Reading a nanobody interface on a glutaredoxin family protein

The starting design is a nanobody modelled against a glutaredoxin family protein from sulfur-oxidizing symbionts. Its binding loops and neighbouring framework lie across a patch of target loops and a short stretch of helix.

Target sequence: MVRLEFYYREGCHLCESMWHELGDYRSRNNLEFSCIDISRDESLETRYGDMVPVLAHGERVIGNYFLDPELLDAFLVNPD

Starting nanobody: EVQLVESGGGLVQAGGSLRLSCVASGINISGKQMAWYRQPPGNERDWVATIAGGRTVYADSVKGRFTVSRDNAKNTLYLQMNSLEPEDTATYYCWDNGRRIWGQGTLVTVSS

Modelled complex:
């Protein structure tokens, strides 16, 4: 089971776009996503506010702004 | 103070072209998520295009006709609009996603 964090903000078009594009990944039994609204946490706003949407695993950012399926697939081969 | 100021709107005949500018002050827009939206008369504000990093994405209704670009030296976002149609008539707004601020808008009117 690989756990991924999806950091987003309401009203962010790229955030909605990336979440939709993650559809195939979201249906996989080996992946679990946590959706985190950064507007509810000042430290997350400071860290990710200029970067959303952010796809991460712990403190490791896999990608931001746009989904890169090749980068995500490469990460999933060896997540740690 | 962070401000976005749009300009370049006007009256143009169908099939014509316009280039809109959005000059930013108080922030550096290089690499950041910026967008163009438009509000047709009497309607909701609609997404037009987004630029973030080195990539751009467009609403289906404007693909192939509109191009977003950014001049980092002038801290300015552009929207080149070609093959304009009456349905493109709207007030066009610049949006900075990181600070969640709008410009004041510039009116584009496309006559048939």
């Amino acid at each position: 089971m690989v756990r991924l964090e999806f950091y987003y903000r309401e009203g962010c078009h790229l955030c909605e776009s990336m979440w939709h594009e993650l559809g195939d990944y979201r249906s996989r039994n080996n992946l679990e996503f946590s959706c985190i609204d950064i507007s509810r946490d000042e430290s997350l706003e400071t860290r990710y506010g200029d970067m959303v949407p952010v796809l991460a695993h712990g403190e490791r950012v896999i990608g931001n702004y746009f989904l890169d399926p090749e980068l995500l697939d490469a990460f999933l081969v060896n997540p740690d | 103070e962070v401000q976005l100021v749009e300009s370049g709107g006007g009256l143009v005949q169908a099939g014509g072209s316009l280039r809109l500018s959005c000059v930013a002050s108080g922030i550096n827009i290089s690499g950041k998520q910026m967008a163009w939206y438009r509000q047709p008369p009497g309607n909701e504000r609609d997404w037009v295009a987004t630029i973030a990093g080195g990539r751009t994405v467009y609403a289906d209704s404007v693909k192939g006709r509109f191009t977003v670009s950014r001049d980092n030296a002038k801290n300015t976002l552009y929207l080149q609009m070609n093959s304009l149609e009456p349905e493109d008539t709207a007030t066009y707004y610049c949006w900075d996603n990181g600070r969640r601020i709008w410009g004041q808008g510039t009116l584009v009117t496309v006559s048939s």

Numbering runs sequentially along each chain, not by an antibody scheme. In CDR1, K32 forms a salt bridge with the target's D50, while Q33 lies against target L14 and Y65 and hydrogen-bonds to the backbone of target V52. Framework W47 meets target H13. In CDR2, T50 touches target L14, A52 target Y65 and F66, and R55 target F66. In CDR3, N97 hydrogen-bonds to the backbone of target R9, R99 pairs with target D50, and R100 rests against R9 despite their like charges.

All structures and binding outcomes here are computed, not measured. Each candidate makes replacements in the incumbent, the best nanobody so far, and is compared with it.

Q: Is the G53->V/R99->K candidate worth pursuing for binding?

A: No, it is predicted to bind far worse, with no reliable placement on the target. G53 in CDR2 only grazes the target's Y65, and R99 pairs with target D50. Lysine keeps the charge but has a different reach, while valine restricts the backbone. Either could be responsible.

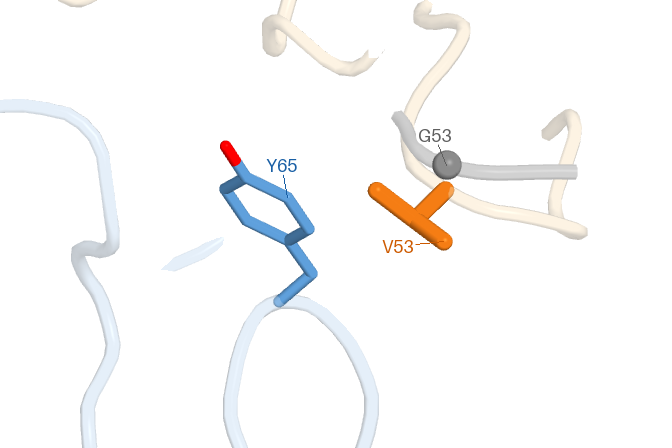
G53->V near target Y65, overlaid on the earlier pose, with old side chains in gray, new ones in orange and target residues in blue. Here and below, any dashes link polar atoms that lie close in one sampled model; the text counts only contacts that most of the models share.

Q: How would you characterise the effect of Q33->Y/G98->Y on binding?

A: Favourable: predicted binding improves, and this becomes the incumbent. Y33 keeps contact with target L14 and Y65, adds C12, and trades the hydrogen bond to V52 for bonds to the backbone of H13 and L14. Its ring and hydroxyl plausibly suit a site that is both greasy and polar. Y98 settles against target G49 and D50, though the N97 hydrogen bond and R99 salt bridge disappear.

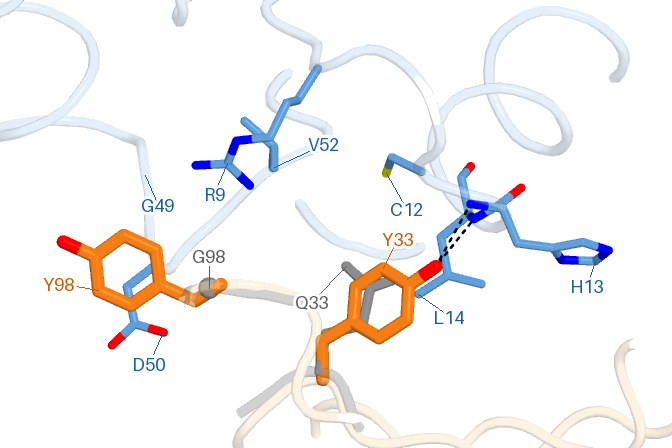
Q33->Y/G98->Y with target R9, C12, H13, L14, G49, D50 and V52.

Q: What's the verdict on G31->N/Y33->F/G53->I?

A: Unfavourable, with far weaker predicted binding and no dependable pose. Phenylalanine lacks the hydroxyl that can bond to the backbone of target H13 and L14. However, two glycines at the edge of target Y65 also gain side chains, so the hydroxyl's role is not isolated.

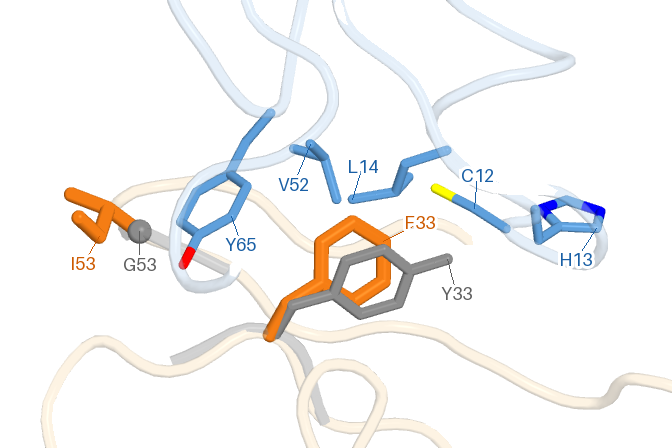
Y33->F/G53->I overlaid on the earlier pose, with target C12, H13, L14, V52 and Y65.

Q: Is the interaction likely to be reinforced by G31->F/G53->P/R100->Y?

A: No, it is predicted to be badly undermined, and the placement becomes uncertain. Tyrosine removes the like charge that R100 holds beside target R9, but any relief may be outweighed by bulk and rigidity replacing the glycines near target Y65.

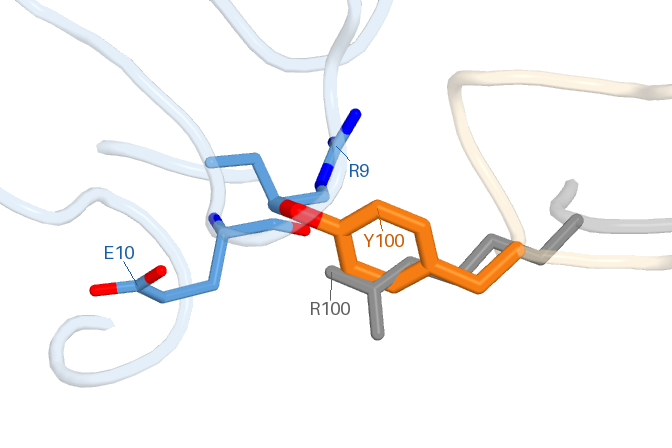
R100->Y with target R9 and E10.

Q: Does the G53->F/V57->I candidate hold the target more tightly?

A: Seemingly not; its predicted grip loosens. F53 reaches target N64 and Y65, where glycine hardly made contact, and position 57 shifts from target F66 to L14. A large side chain can fit at 53 in the model, but these contacts do not explain the decline.

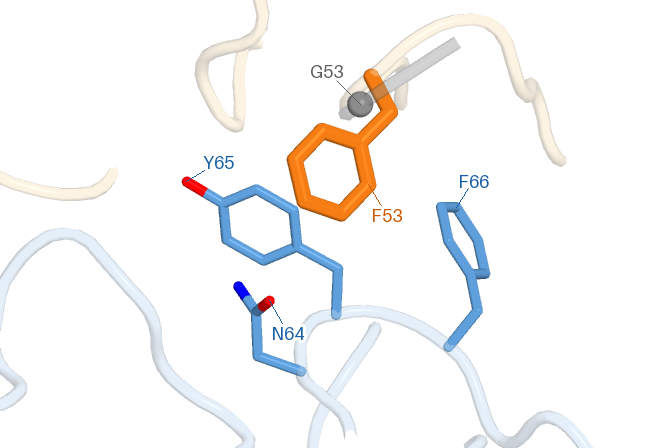
G53->F with target N64, Y65 and F66.

Q: Is Y33->V/R100->H worth pursuing?

A: No, it is expected to bind far worse, and no convincing complex emerges. Valine is probably too short to cover target C12, L14 and Y65, and its side chain cannot hydrogen-bond. Histidine also changes the contact with target R9.

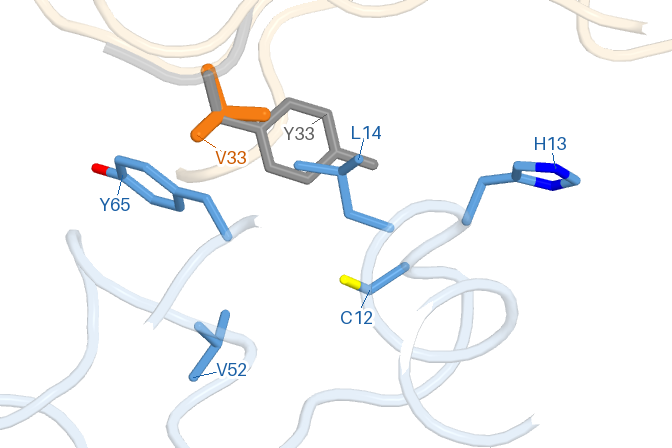
Y33->V with target C12, H13, L14, V52 and Y65.

Q: What effect does Y33->E/A52->P have on binding?

A: Unfavourable: predicted binding suffers heavily, leaving no trustworthy pose. Glutamate would put a charge where the ring lies against target L14 and Y65. Proline may distort CDR2 where A52 tucks against target Y65 and F66.

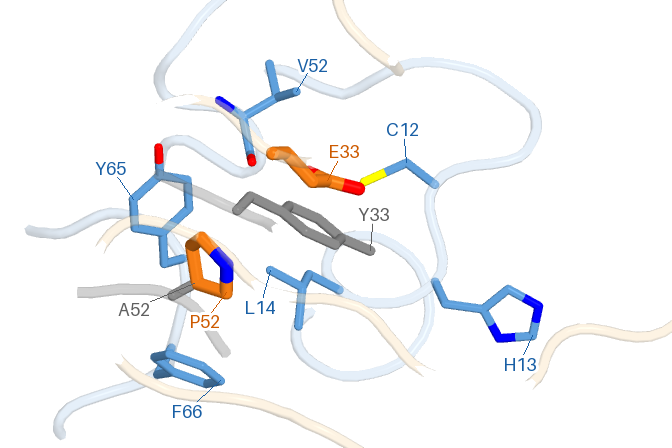
Y33->E/A52->P with target C12, H13, L14, V52, Y65 and F66.

Q: What's the verdict on M34->L/N97->D?

A: Favourable: computed binding improves, and both replacements enter the incumbent. N97 only brushes target R9, C12 and V52, whereas the similarly sized but negative D97 forms a salt bridge with R9. That is the likelier source of the gain, since neither residue at 34 steadily touches the target.

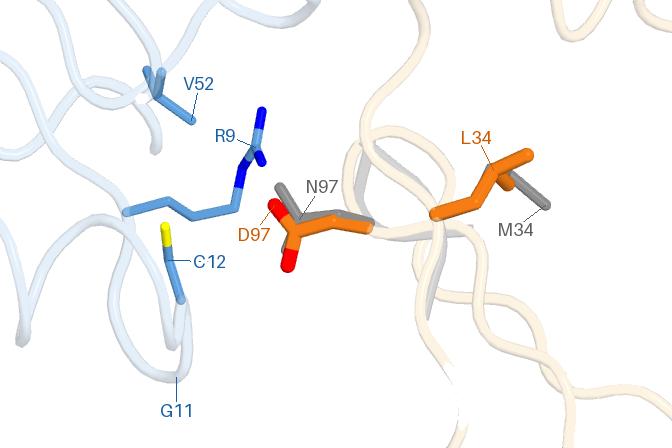
M34->L/N97->D with target R9, G11, C12 and V52.

Q: Is Y33->H/R55->H likely to reinforce the interaction?

A: No, the prediction is much weaker, with no settled placement. Histidine has a polar ring but may fall short of the target H13 and L14 backbone that Y33 reaches. At 55, it replaces the long arginine lying against target F66.

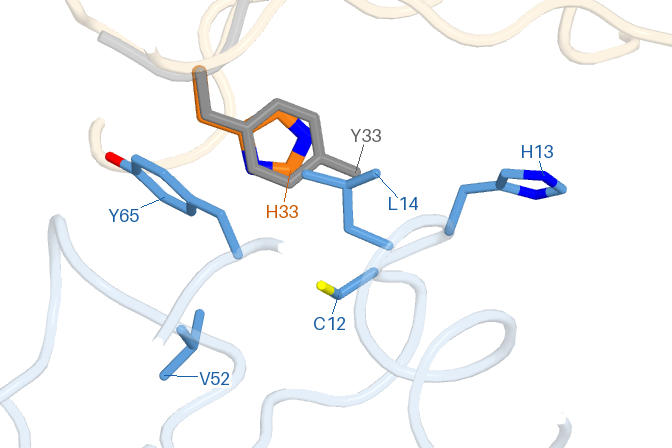
Y33->H with target C12, H13, L14, V52 and Y65.

Q: Does N28->T/V57->A/Y98->G give a tighter hold?

A: Seemingly yes; predicted binding improves, and all three replacements carry forward. Position 28 has no steady target contact either way, A57 largely withdraws from target F66, and G98 gives up the packing against target G49 and D50. Meanwhile, D97 gains a hydrogen bond to the backbone of target R9, and R99 takes over from K32 as the salt-bridge partner of D50. Glycine may let CDR3 settle into this arrangement.

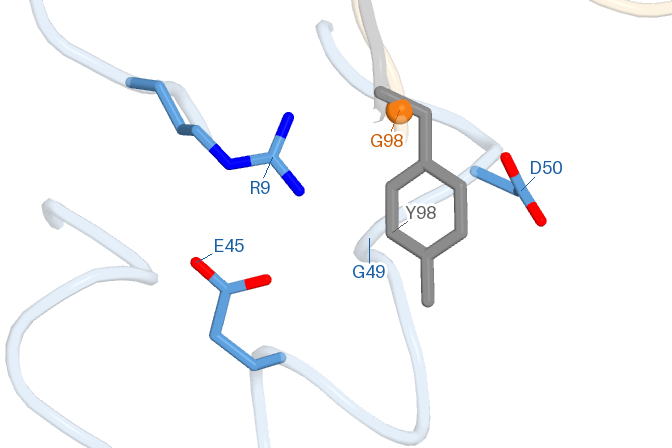
Y98->G with target R9, E45, G49 and D50.

Q: Is the Y33->Q/D97->N candidate worth pursuing?

A: No, it is predicted to bind far worse. Both positions revert to their starting residues. Q33 still touches target L14 but loses Y65, and bonds to the backbone of V52 instead of H13 and L14. N97 keeps the backbone bond to target R9 but loses the salt bridge. This supports Y33 and D97 as a pair without dividing the credit.

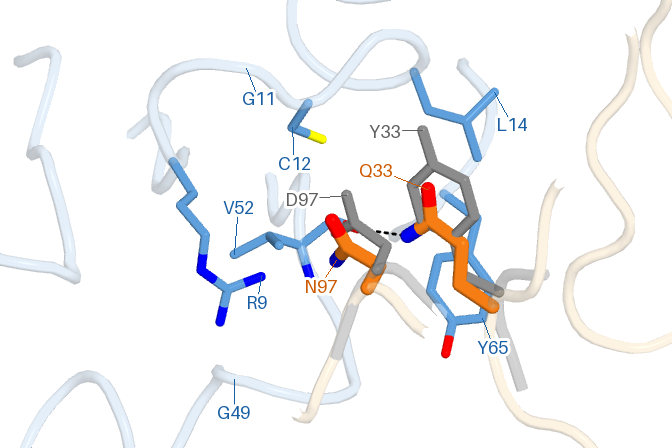
Y33->Q/D97->N with target R9, G11, C12, L14, G49, V52 and Y65.

Q: How does Y33->R/G98->N affect binding?

A: Unfavourably: predicted binding falls sharply, and the pose is unresolved. Arginine puts a flexible, charged chain where a ring rests against target L14 and Y65. Asparagine may also constrain CDR3 beside target R9, G49 and D50.

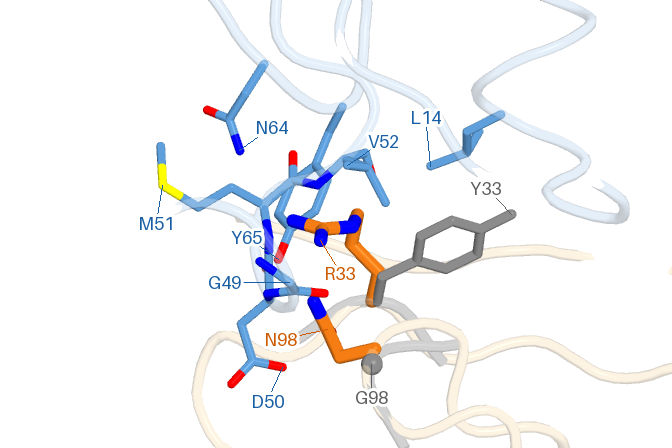
Y33->R/G98->N overlaid on the earlier pose, with target L14, G49, D50, M51, V52, N64 and Y65.

Q: What's the verdict on K32->R/G53->I/R99->Y?

A: Unfavourable, with much weaker predicted binding and no credible placement. K32 now only skims target D50 and Y65, so replacing R99 removes the existing salt bridge to D50. As with the earlier valine, a branched side chain at 53 may also strain CDR2.

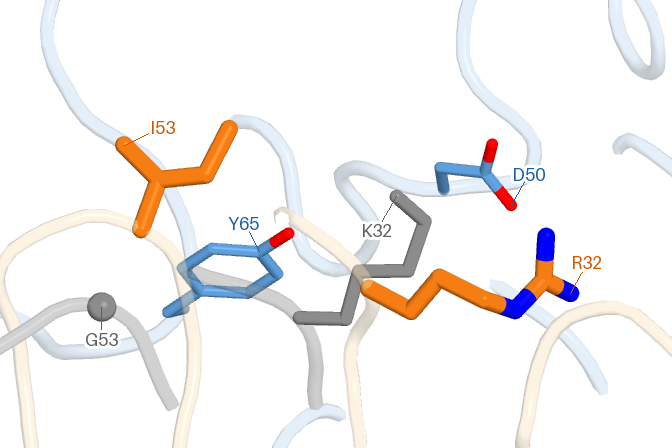
K32->R/G53->I with target D50 and Y65.

Q: Is the interaction likely to be reinforced by G31->L/T50->I/D97->E?

A: No, it is predicted to stay about the same, so the incumbent remains. E97 keeps both the salt bridge and backbone bond to target R9 and also touches C12. I50 adds target H13 to its L14 contact, while L31 still only grazes target Y65. Elsewhere, K32 regains its bridge to target D50 and Y33 touches C12, but R100 loses a hydrogen bond to the backbone of target E10. Either acid seems workable at 97.

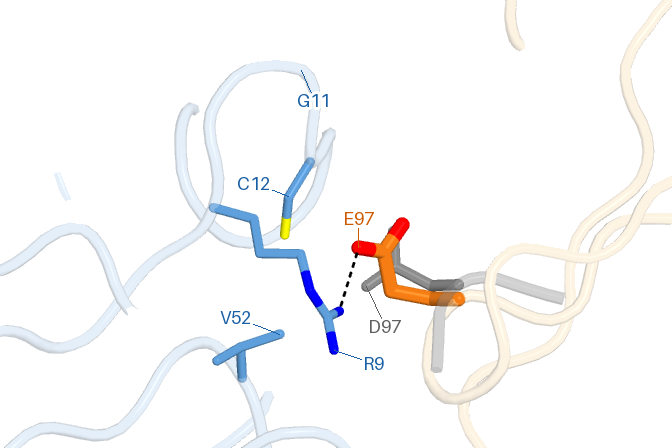
D97->E with target R9, G11, C12 and V52.

Q: Does Y33->L/T50->M hold on more tightly?

A: Seemingly not; its predicted grip is far looser, with no reliable pose. Leucine is hydrophobic but cannot make tyrosine's hydrogen bonds to the backbone of target H13 and L14. Methionine may crowd the spot where T50 meets L14.

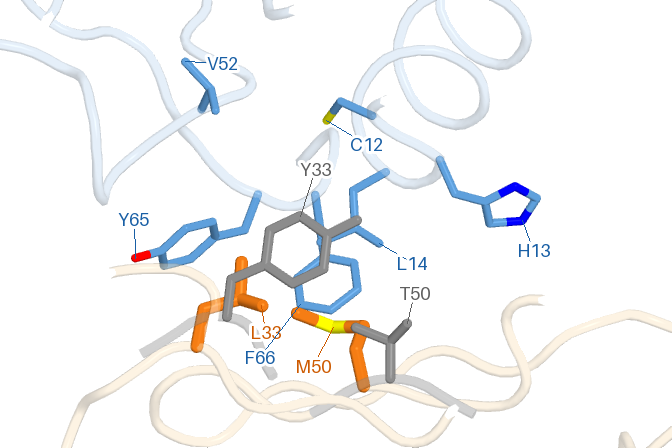
Y33->L/T50->M with target C12, H13, L14, V52, Y65 and F66.

Q: Is R55->Y/D97->G worth pursuing?

A: No, it is expected to bind far worse, and its placement is doubtful. Glycine removes the acid that pairs with target R9. Tyrosine could in principle stack against target F66 in place of R55, but nothing here shows that it does.

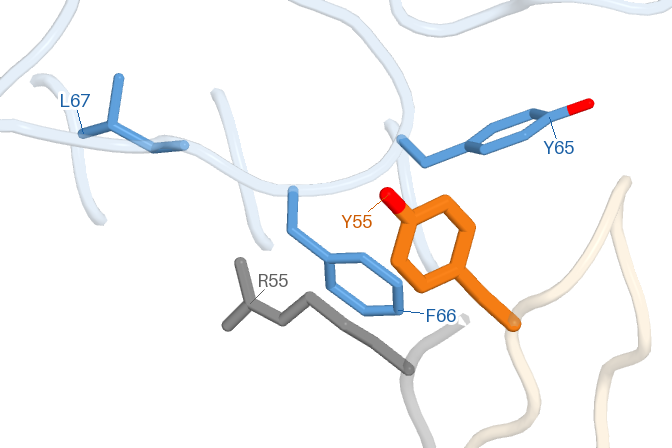
R55->Y with target Y65, F66 and L67.

Q: How would you characterise the effect of D97->N/G98->Y?

A: Unfavourable: predicted binding suffers. N97 loses both the salt bridge and backbone bond to target R9. Y98 again lies against target G49 and D50, and K32 again displaces R99 as the partner of D50. R55 gains a bond to the backbone of target L67, but these additions apparently cannot offset the losses.

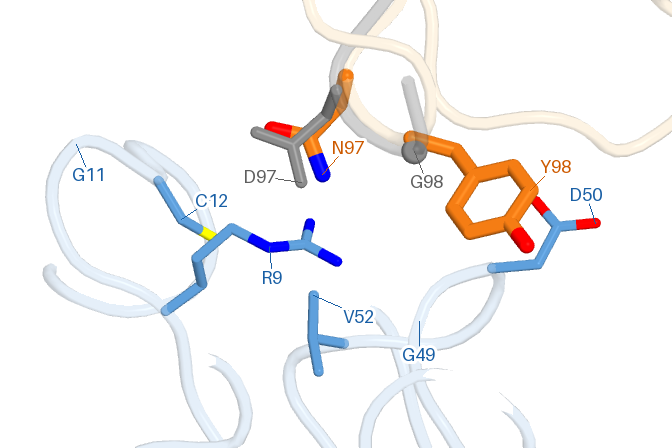
D97->N/G98->Y with target R9, G11, C12, G49, D50 and V52.

Q: What's the verdict on Y33->D/D97->H?

A: Unfavourable, with far weaker predicted binding and no dependable complex. Aspartate is short and charged where Y33 covers target L14 and Y65, and histidine offers no negative charge to target R9. Both likely anchors are disturbed at once.

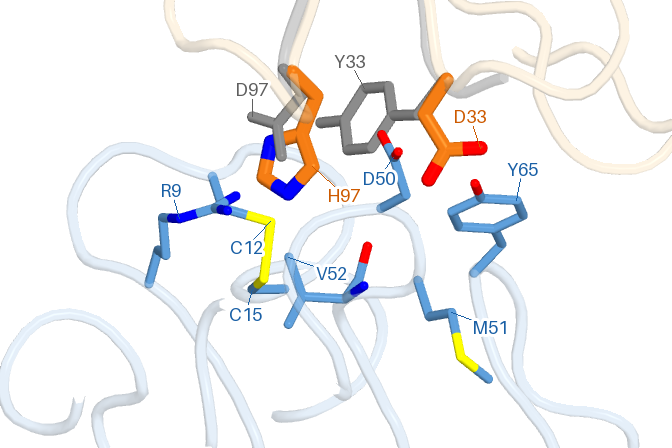
Y33->D/D97->H overlaid on the earlier pose, with target R9, C12, C15, D50, M51, V52 and Y65.

Q: Is A52->L/R55->E likely to reinforce the interaction?

A: No, it is predicted to undermine it severely, leaving the pose uncertain. Leucine may be too large for the space A52 occupies against target Y65 and F66. Glutamate shortens the side chain beside F66 and reverses its charge, which suits an aromatic face less well.

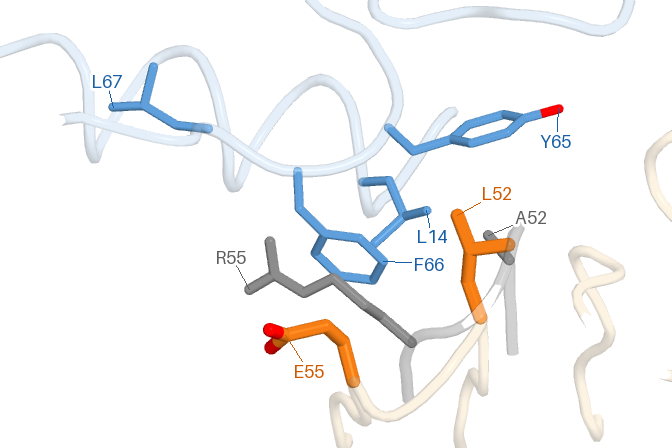
A52->L/R55->E with target L14, Y65, F66 and L67.

The best design overall is the last incumbent, carrying N28->T/Q33->Y/M34->L/V57->A/N97->D relative to the start. It is predicted to bind far better than the starting nanobody, with a confidently modelled interface.

Final nanobody: EVQLVESGGGLVQAGGSLRLSCVASGITISGKYLAWYRQPPGNERDWVATIAGGRTAYADSVKGRFTVSRDNAKNTLYLQMNSLEPEDTATYYCWDDGRRIWGQGTLVTVSS

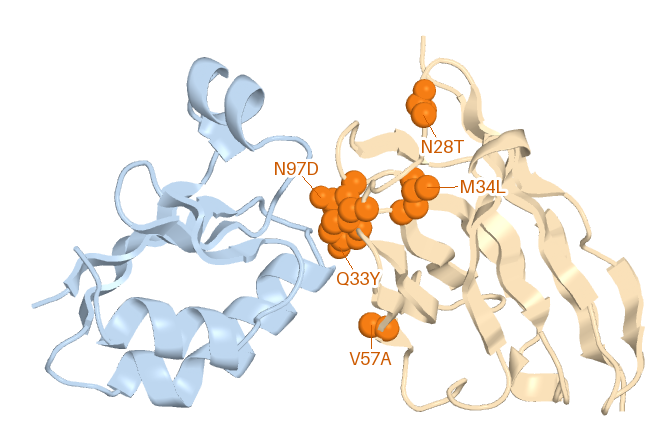
The whole final complex, with the target in pale blue, the nanobody in pale orange and side chains that differ from the start as orange spheres.

For this target, the predictions favour tyrosine at binder position 33, lying against target L14 and Y65 and bonding to the backbone of H13 and L14. They also favour an acid at 97, aspartate or apparently glutamate, facing target R9. Next to it, glycine at 98 goes with R99 pairing with target D50, while R100 lies along target R9 and bonds to the backbone of E10.

Around these anchors, the favoured design keeps W47 against target H13, threonine or possibly isoleucine at 50 against L14, a small A52 against Y65 and F66, and a long R55 against F66. The predictions argue against replacing Y33 or G53, removing the acid at 97, or adding bulk simply to gain contacts. Every candidate changes several positions together, so these single-residue preferences remain inferences.